# Shaping a minibinder against NusB

A histidine, flanked by aromatic side chains, sits at the heart of a mostly helical site on our target, the transcription antitermination protein NusB from an unclassified Candidatus Dependentiae bacterium.

Target sequence: MSEQTPEKQYPMPVSCNDLTLRDQRALIFHLLYSADSFDYEVSLEAIAENISREYGYIILPQDFVFTAASAVVSNRTELDQAILPFLANWRFERLGVITKLILRYAFWEFLHTETPPFVIINEAVELTKCFAEINAFRFVNGVLDEWVTKNRPEARRPDVMEATDAPEAPESDDTSK

The starting minibinder has 69 residues: MKTLEELLEELRAFARAHDPDGYIRTMEEIRELYKRNPTPEVRAAIEEAVRILIRMFREEERRYRREGR

Backbone model:
């Protein structure tokens, strides 16, 4: 039945540079997840080529999607060390894989890009909602917010209001203020 | 002990159900097999699992955008 209504049909491959920044972050995440799933024994080039063939995205070695993913893979030990102080004591090795990779990329953006920190946090939280355990996004938000508070206090926005006491409403999170 | 074919079928079932928690749990089993013995068969299973994940993500993002994004 899925063939009755093709939704995003492109006869030509789509350059990853033509994706929105949010979709580029999602593609970076998929590269990171695949690299980690192979325990870093498969090159990112081979992974990107496989994804390009299967889904029609063109990912070239000079594209930001590839260079960012490559940098995160290459620097994963340093990124993990940077993340560790913002976690509960001994909890790093107990993080789910997806949460760990989202934090690695968010920290890489904090340290190596000009992206405003609140954008980095928001996008990391959105990825977490899509892929991780149902409550992991609160943890990710807390970790990243603490990093900004400690390292970029001038960029921290004042909390507008405390969050509501109630759980998130299904339709109107923004009305709970 | 589940076979690779059984694990991949579980992944496909969780992807069809739009159940990322189930996908993650099943994928962890495949990743553990890879860590113990990275045979060509387990490598191929990981490649298929990543393709399944990409499809599930694209479908979930479309649903998420329609629901208020």

Every structure and every effect on binding described here is computed, with no experiment behind it. The binder meets the target with helices 2 and 3, the latter crossing that histidine, target His30. Each variant is built on the best design so far, called the template, and replaces it only by doing better.

## Arg43 to Leu

Binder Arg43, in helix 3, only grazes target Phe38 and Val42. Following its change to Leu, the complex is predicted to be less stable. The variant cannot be placed reliably on the target, and the arginine's faint contacts do not explain the loss.

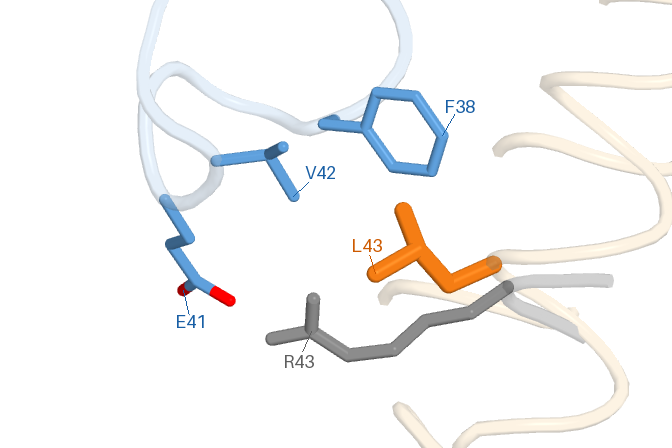
Arg43 (gray) to Leu (orange), overlaid on the template's pose, with target Phe38, Glu41 and Val42 in blue. In every panel, a dashed line is a polar contact in that particular model; the discussion ignores those that don't recur across predictions.

## Pro20 to Lys and Ile54 to Leu

Binder Pro20, in helix 2, hardly reaches target Cys130 and Phe131, while Ile54, in helix 3, rests against target His30, Ile51 and Tyr55. With Lys20 and Leu54 in place, predicted binding is far stronger, and this variant becomes the template.

Lys20 lies against target Phe131 and hydrogen-bonds to the backbone of Lys129, Cys130 and Ala132. A target helix ends here, leaving carbonyl oxygens that suit a positive side chain. Leu54 keeps target His30 and Ile51. The lysine offers an appealing explanation, but this pair cannot tell us how the credit divides.

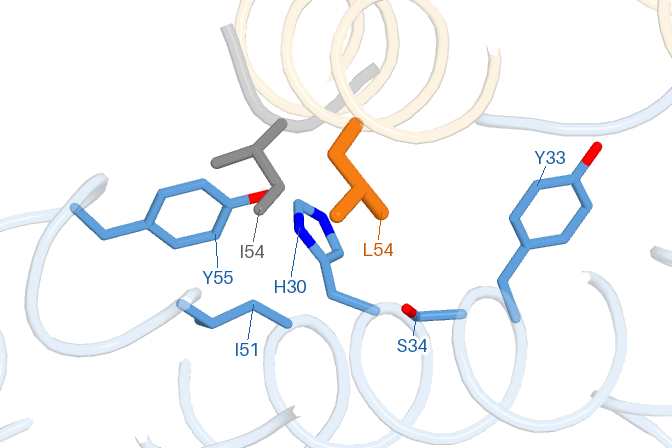
Ile54 to Leu, beside target His30, Ile51 and Tyr55.

## Glu61 to Asn

Binder Glu61, in helix 3, leans on target Phe131 but lies near the like charge of target Asp23. Following its change to Asn, the target is expected to be bound far worse than by the template. Asn61 merely brushes target Asp23 and Ala26, so lost packing probably outweighs any relief from repulsion.

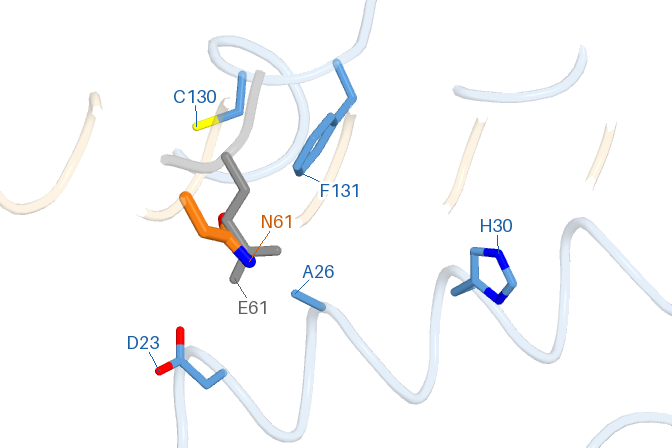
Glu61 to Asn, near target Asp23, Ala26 and Phe131.

## Ile24 to Met, Phe57 to Asn and Tyr64 to Gly

In binder helix 2, Ile24 touches target Ile98, Ala132 and Glu133. In helix 3, Phe57 nestles among target Phe29, His30, Tyr33, Ile98 and Phe131, and Tyr64 covers target Glu126, Lys129 and Cys130. The binder bearing all three changes falls far short of the template in the prediction.

Met24 keeps only target Ile98, Asn57 keeps target His30 and Phe131, and Gly64 makes no lasting contact. A new hydrogen bond from Asn57 to target His30 seems poor compensation for so much lost surface.

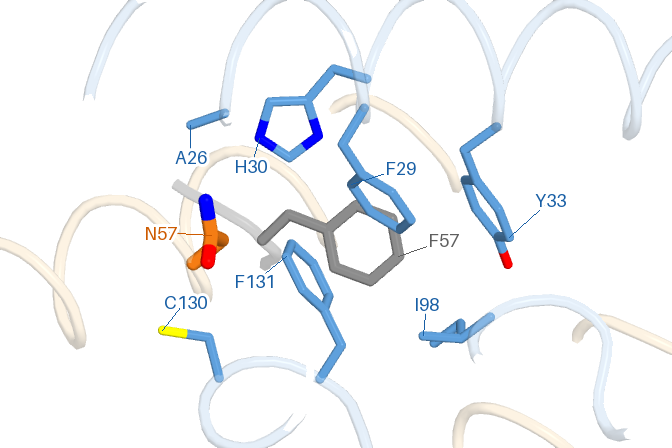
Phe57 to Asn, among target Phe29, His30, Tyr33, Ile98 and Phe131.

## Arg31 to Gln

Binder Arg31, in helix 2, forms a salt bridge with target Asp36, hydrogen-bonds to Ser37 and lies along Val97. After its change to Gln, the modelled binder holds the target far more loosely. Gln31 retains only the bond to target Ser37, which suggests that arginine's charge and reach are what count.

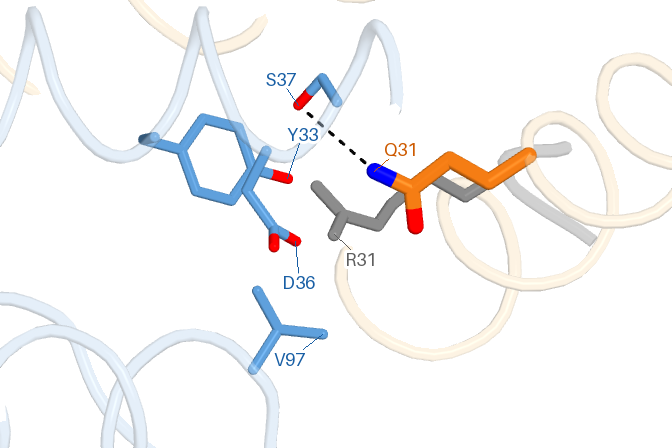
Arg31 to Gln, facing target Asp36, Ser37 and Val97.

## Lys20 to Tyr, Glu28 to Gln and Tyr34 to Ile

Along binder helix 2, Lys20 caps the target helix, Glu28 touches target Val97, and Tyr34 meets target Phe38 and Asp39 while hydrogen-bonding to Glu41. In this variant, predicted recognition of the target is far poorer. No dependable binding geometry emerges. Losing the lysine's charge or the hydroxyl of Tyr34 could matter, but the effects cannot be separated.

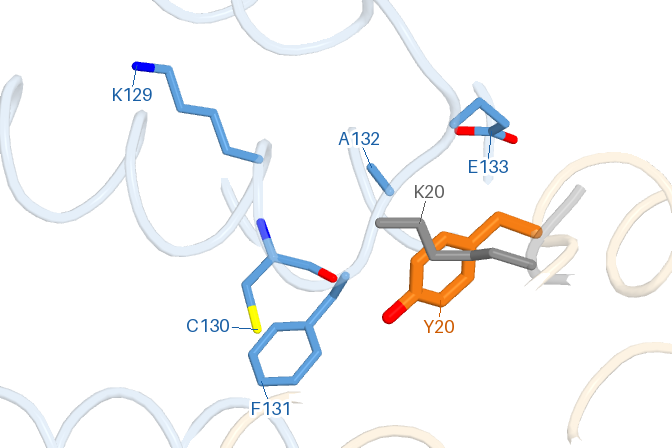
Lys20 to Tyr, overlaid on the template's pose near target Lys129, Cys130 and Ala132.

## Leu53 to Met

Binder Leu53, in helix 3, sits against target Tyr33. Following its change to Met, the computed complex is more stable, and Met53 joins the template. The partner is still target Tyr33, whose ring may be better fitted by a flexible, sulfur-bearing chain. Binder Glu61 also no longer lies close to target Asp23.

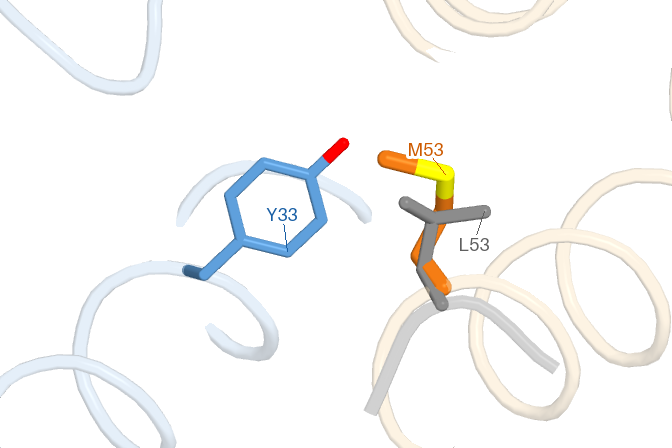
Leu53 to Met, against target Tyr33.

## Arg43 to Met, Glu47 to Asn and Arg58 to Pro

In binder helix 3, Arg43 now skims target Glu41, Glu47 touches target Phe38, and Arg58 rests on target Tyr55. With these changes in place, predicted binding is far weaker than for the template.

The binder shifts: Met43 and Asn47 meet target Phe38, Pro58 meets target Phe131, and Tyr34 loses its bond to target Glu41. Proline disrupts helical hydrogen bonding and is a natural suspect, though it is not tested alone.

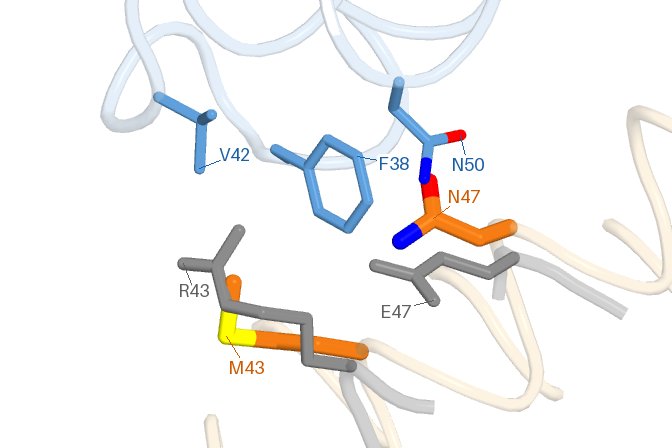
Glu47 to Asn and Arg43 to Met near target Phe38, Val42 and Asn50, with the template overlaid on the new pose.

## Arg31 to Leu and Leu54 to Lys

Binder Arg31 pairs with target Asp36, and Leu54 contacts target His30 and Ile51. Following both changes, the target is expected to be bound far worse. The binder's placement becomes uncertain. Plausibly, one change removes a salt bridge while the other pushes a charge against a partly nonpolar patch.

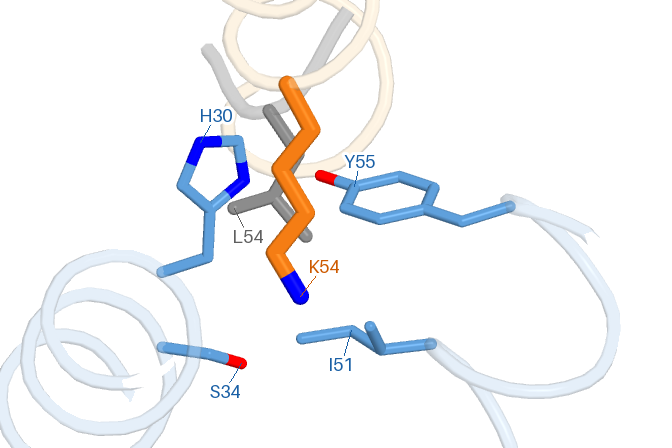
Leu54 to Lys, overlaid on the template's pose beside target His30, Ser34 and Ile51.

## Lys20 to Phe, Arg43 to Glu and Glu60 to Met

Binder Lys20 bonds to the target backbone, whereas Arg43 and Glu60, in helix 3, scarcely reach target Glu41 and Cys130, respectively. The binder bearing these changes is predicted to underperform the template by a wide margin. It has no well-defined position on the target. Phenylalanine cannot donate the lysine's hydrogen bonds, although the other changes may contribute too.

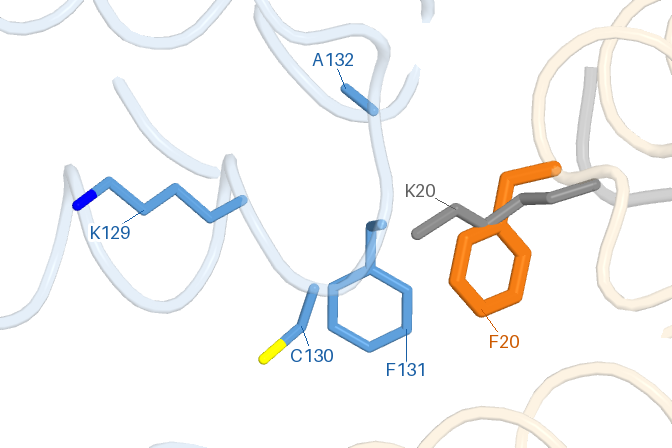
Lys20 to Phe, near target Lys129, Cys130, Phe131 and Ala132.

## Tyr64 to Asn

Binder Tyr64 hydrogen-bonds to target Glu126 and spreads over it, Lys129 and Cys130. After its change to Asn, the modelled binder holds on more loosely than the template. Asn64 only just reaches target Cys130, so a polar group apparently needs the ring's length and surface to be useful here.

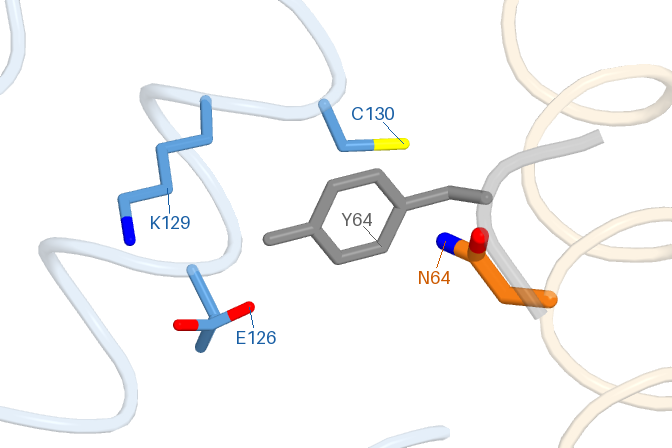
Tyr64 to Asn, beside target Glu126, Lys129 and Cys130.

## Tyr34 to Trp

Binder Tyr34 lies against target Phe38 and hydrogen-bonds to Glu41. In the Trp variant, computed recognition is poorer. Trp34 keeps both partners, adding target Val42 and a bond to the Phe38 backbone. However, the binder shifts, drawing its Ile24 off target Ala132 and Glu133 and bringing its Asp21 near that glutamate. A local gain seems to carry a cost elsewhere.

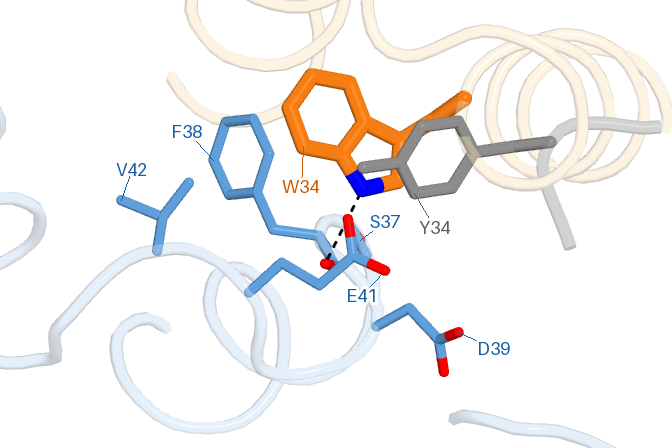
Tyr34 to Trp, beside target Phe38, Glu41 and Val42.

## Glu28 to Gln and Phe57 to His

Binder Glu28 now hydrogen-bonds to the backbone of target Val97, and Phe57 fills the target's aromatic pocket. Following both changes, the predicted complex is far less stable. Gln28 has no persistent partner. His57 touches target His30, Cys130 and Phe131 but gives up Phe29, Tyr33 and Ile98. A smaller, polar ring probably suits this pocket poorly, though Gln28 may share the blame.

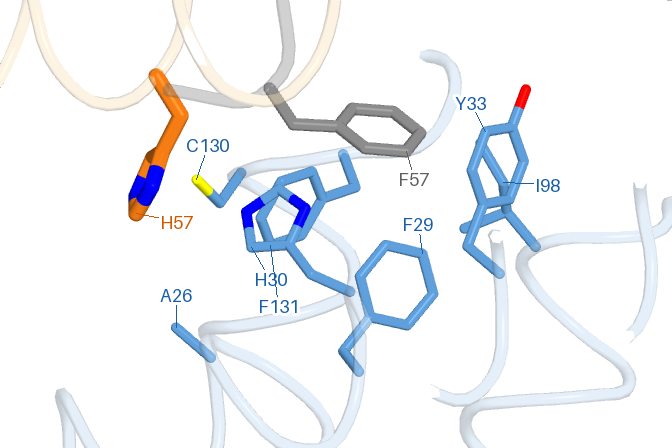
Phe57 to His, among target Phe29, His30, Tyr33, Ile98 and Phe131.

## Leu54 to Asn

Binder Leu54 makes nonpolar contact with target His30 and Ile51. With Asn in place, predicted binding is about the same, so the template keeps Leu. Asn54 hydrogen-bonds to target Ser34, which may offset the packing it surrenders.

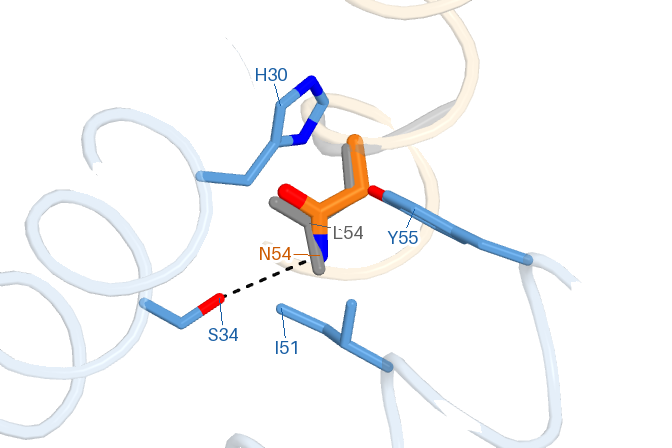
Leu54 to Asn, near target His30, Ser34 and Ile51.

## Lys20 to Arg and Glu28 to Asp

Both binder residues bond to the target backbone, Lys20 at the helix end and Glu28 at target Val97. Following these changes, the target is expected to be bound about as well as by the template, which stays as it is. Arg20 reproduces the lysine's contacts, while Asp28 nearly loses touch with target Val97. Either long, positive side chain appears able to cap the helix, and the bond from Glu28 looks dispensable here.

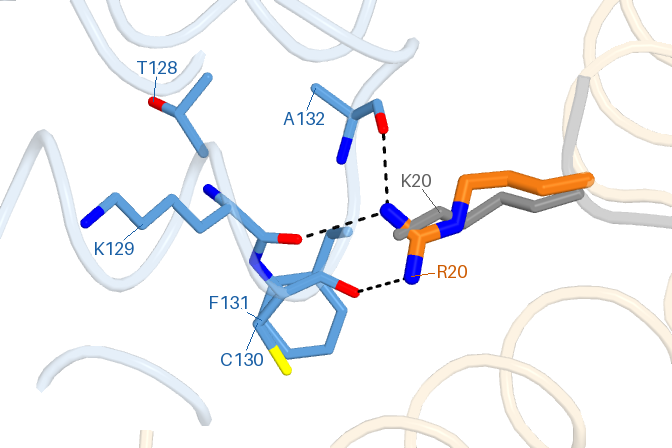
Lys20 to Arg, beside target Lys129, Cys130, Phe131 and Ala132.

## Arg31 to Met and Glu61 to Lys

Binder Arg31 bridges to target Asp36, while Glu61 touches target Phe131 and now hydrogen-bonds to His30. The binder bearing Met31 and Lys61 performs far below the template in the prediction. No trustworthy arrangement of the complex results. Both positions also suffer when changed alone, so each may contribute.

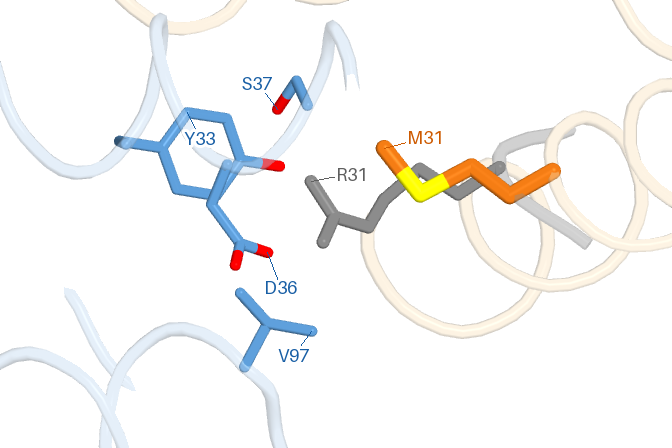
Arg31 to Met, overlaid on the template's pose near target Asp36, Ser37 and Val97.

## Met27 to Ala, Ile46 to Thr and Arg51 to Lys

Binder Met27, in helix 2, touches target Tyr33. In helix 3, Ile46 touches target Phe38, and Arg51 has no regular partner. After these changes, the binder is predicted to hold the target more tightly, and all three are kept.

Ala27 hardly meets target Tyr33, Thr46 stays on target Phe38, and Lys51 remains free. Binder Arg43 gains target Phe38 and Tyr34 gains target Asp39, while Arg31 leaves target Ser37 but keeps its salt bridge. Smaller side chains may let the helices settle differently, but the contacts do not clearly explain the gain.

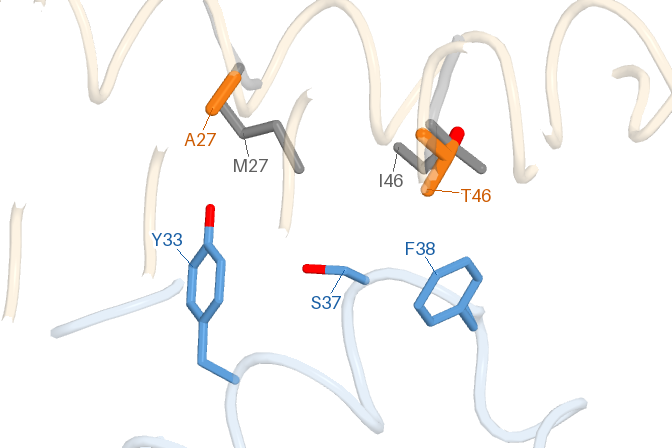
Ile46 to Thr and Met27 to Ala, near target Tyr33, Ser37 and Phe38.

## The resulting design

This last variant is the best overall, with predicted binding far stronger than at the start. It carries Lys20, Ala27, Thr46, Lys51, Met53 and Leu54.

Its sequence: MKTLEELLEELRAFARAHDKDGYIRTAEEIRELYKRNPTPEVRAATEEAVKIMLRMFREEERRYRREGR

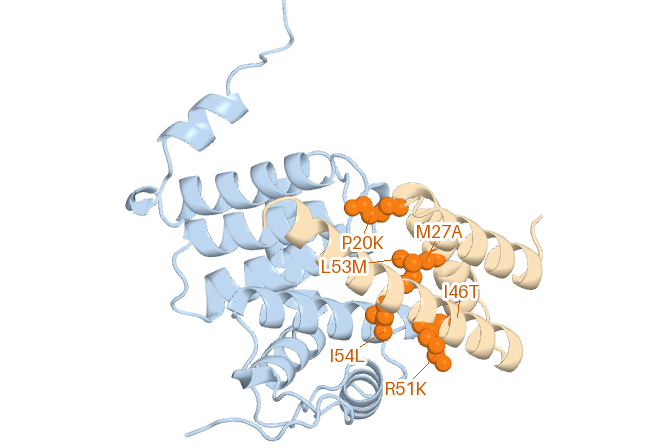
The final complex, with the target pale blue, the binder pale orange and side chains that differ from the start as orange spheres.

## What NusB wants from a binder

On binder helix 2, the predictions favor Lys or Arg at position 20 to cap the target helix around Cys130, Arg31 to pair with target Asp36, and Tyr over Trp at 34, beside target Phe38 and Glu41.

On helix 3, they favor Met53 against target Tyr33, Phe57 in the aromatic pocket, Glu61 reaching target His30 and Phe131, and Tyr64 reaching target Glu126. Binder position 54 accepts Leu or Asn. The smaller Ala27 and Thr46 are supported only as a set with Lys51.

The predictions argue against neutralizing binder Arg31, shortening Glu61 or Tyr64, and putting Leu at 43. With less certainty, because these changes come in combinations, they also disfavor aromatic rings at 20, Lys at 54, polar residues at 57 and proline within helix 3.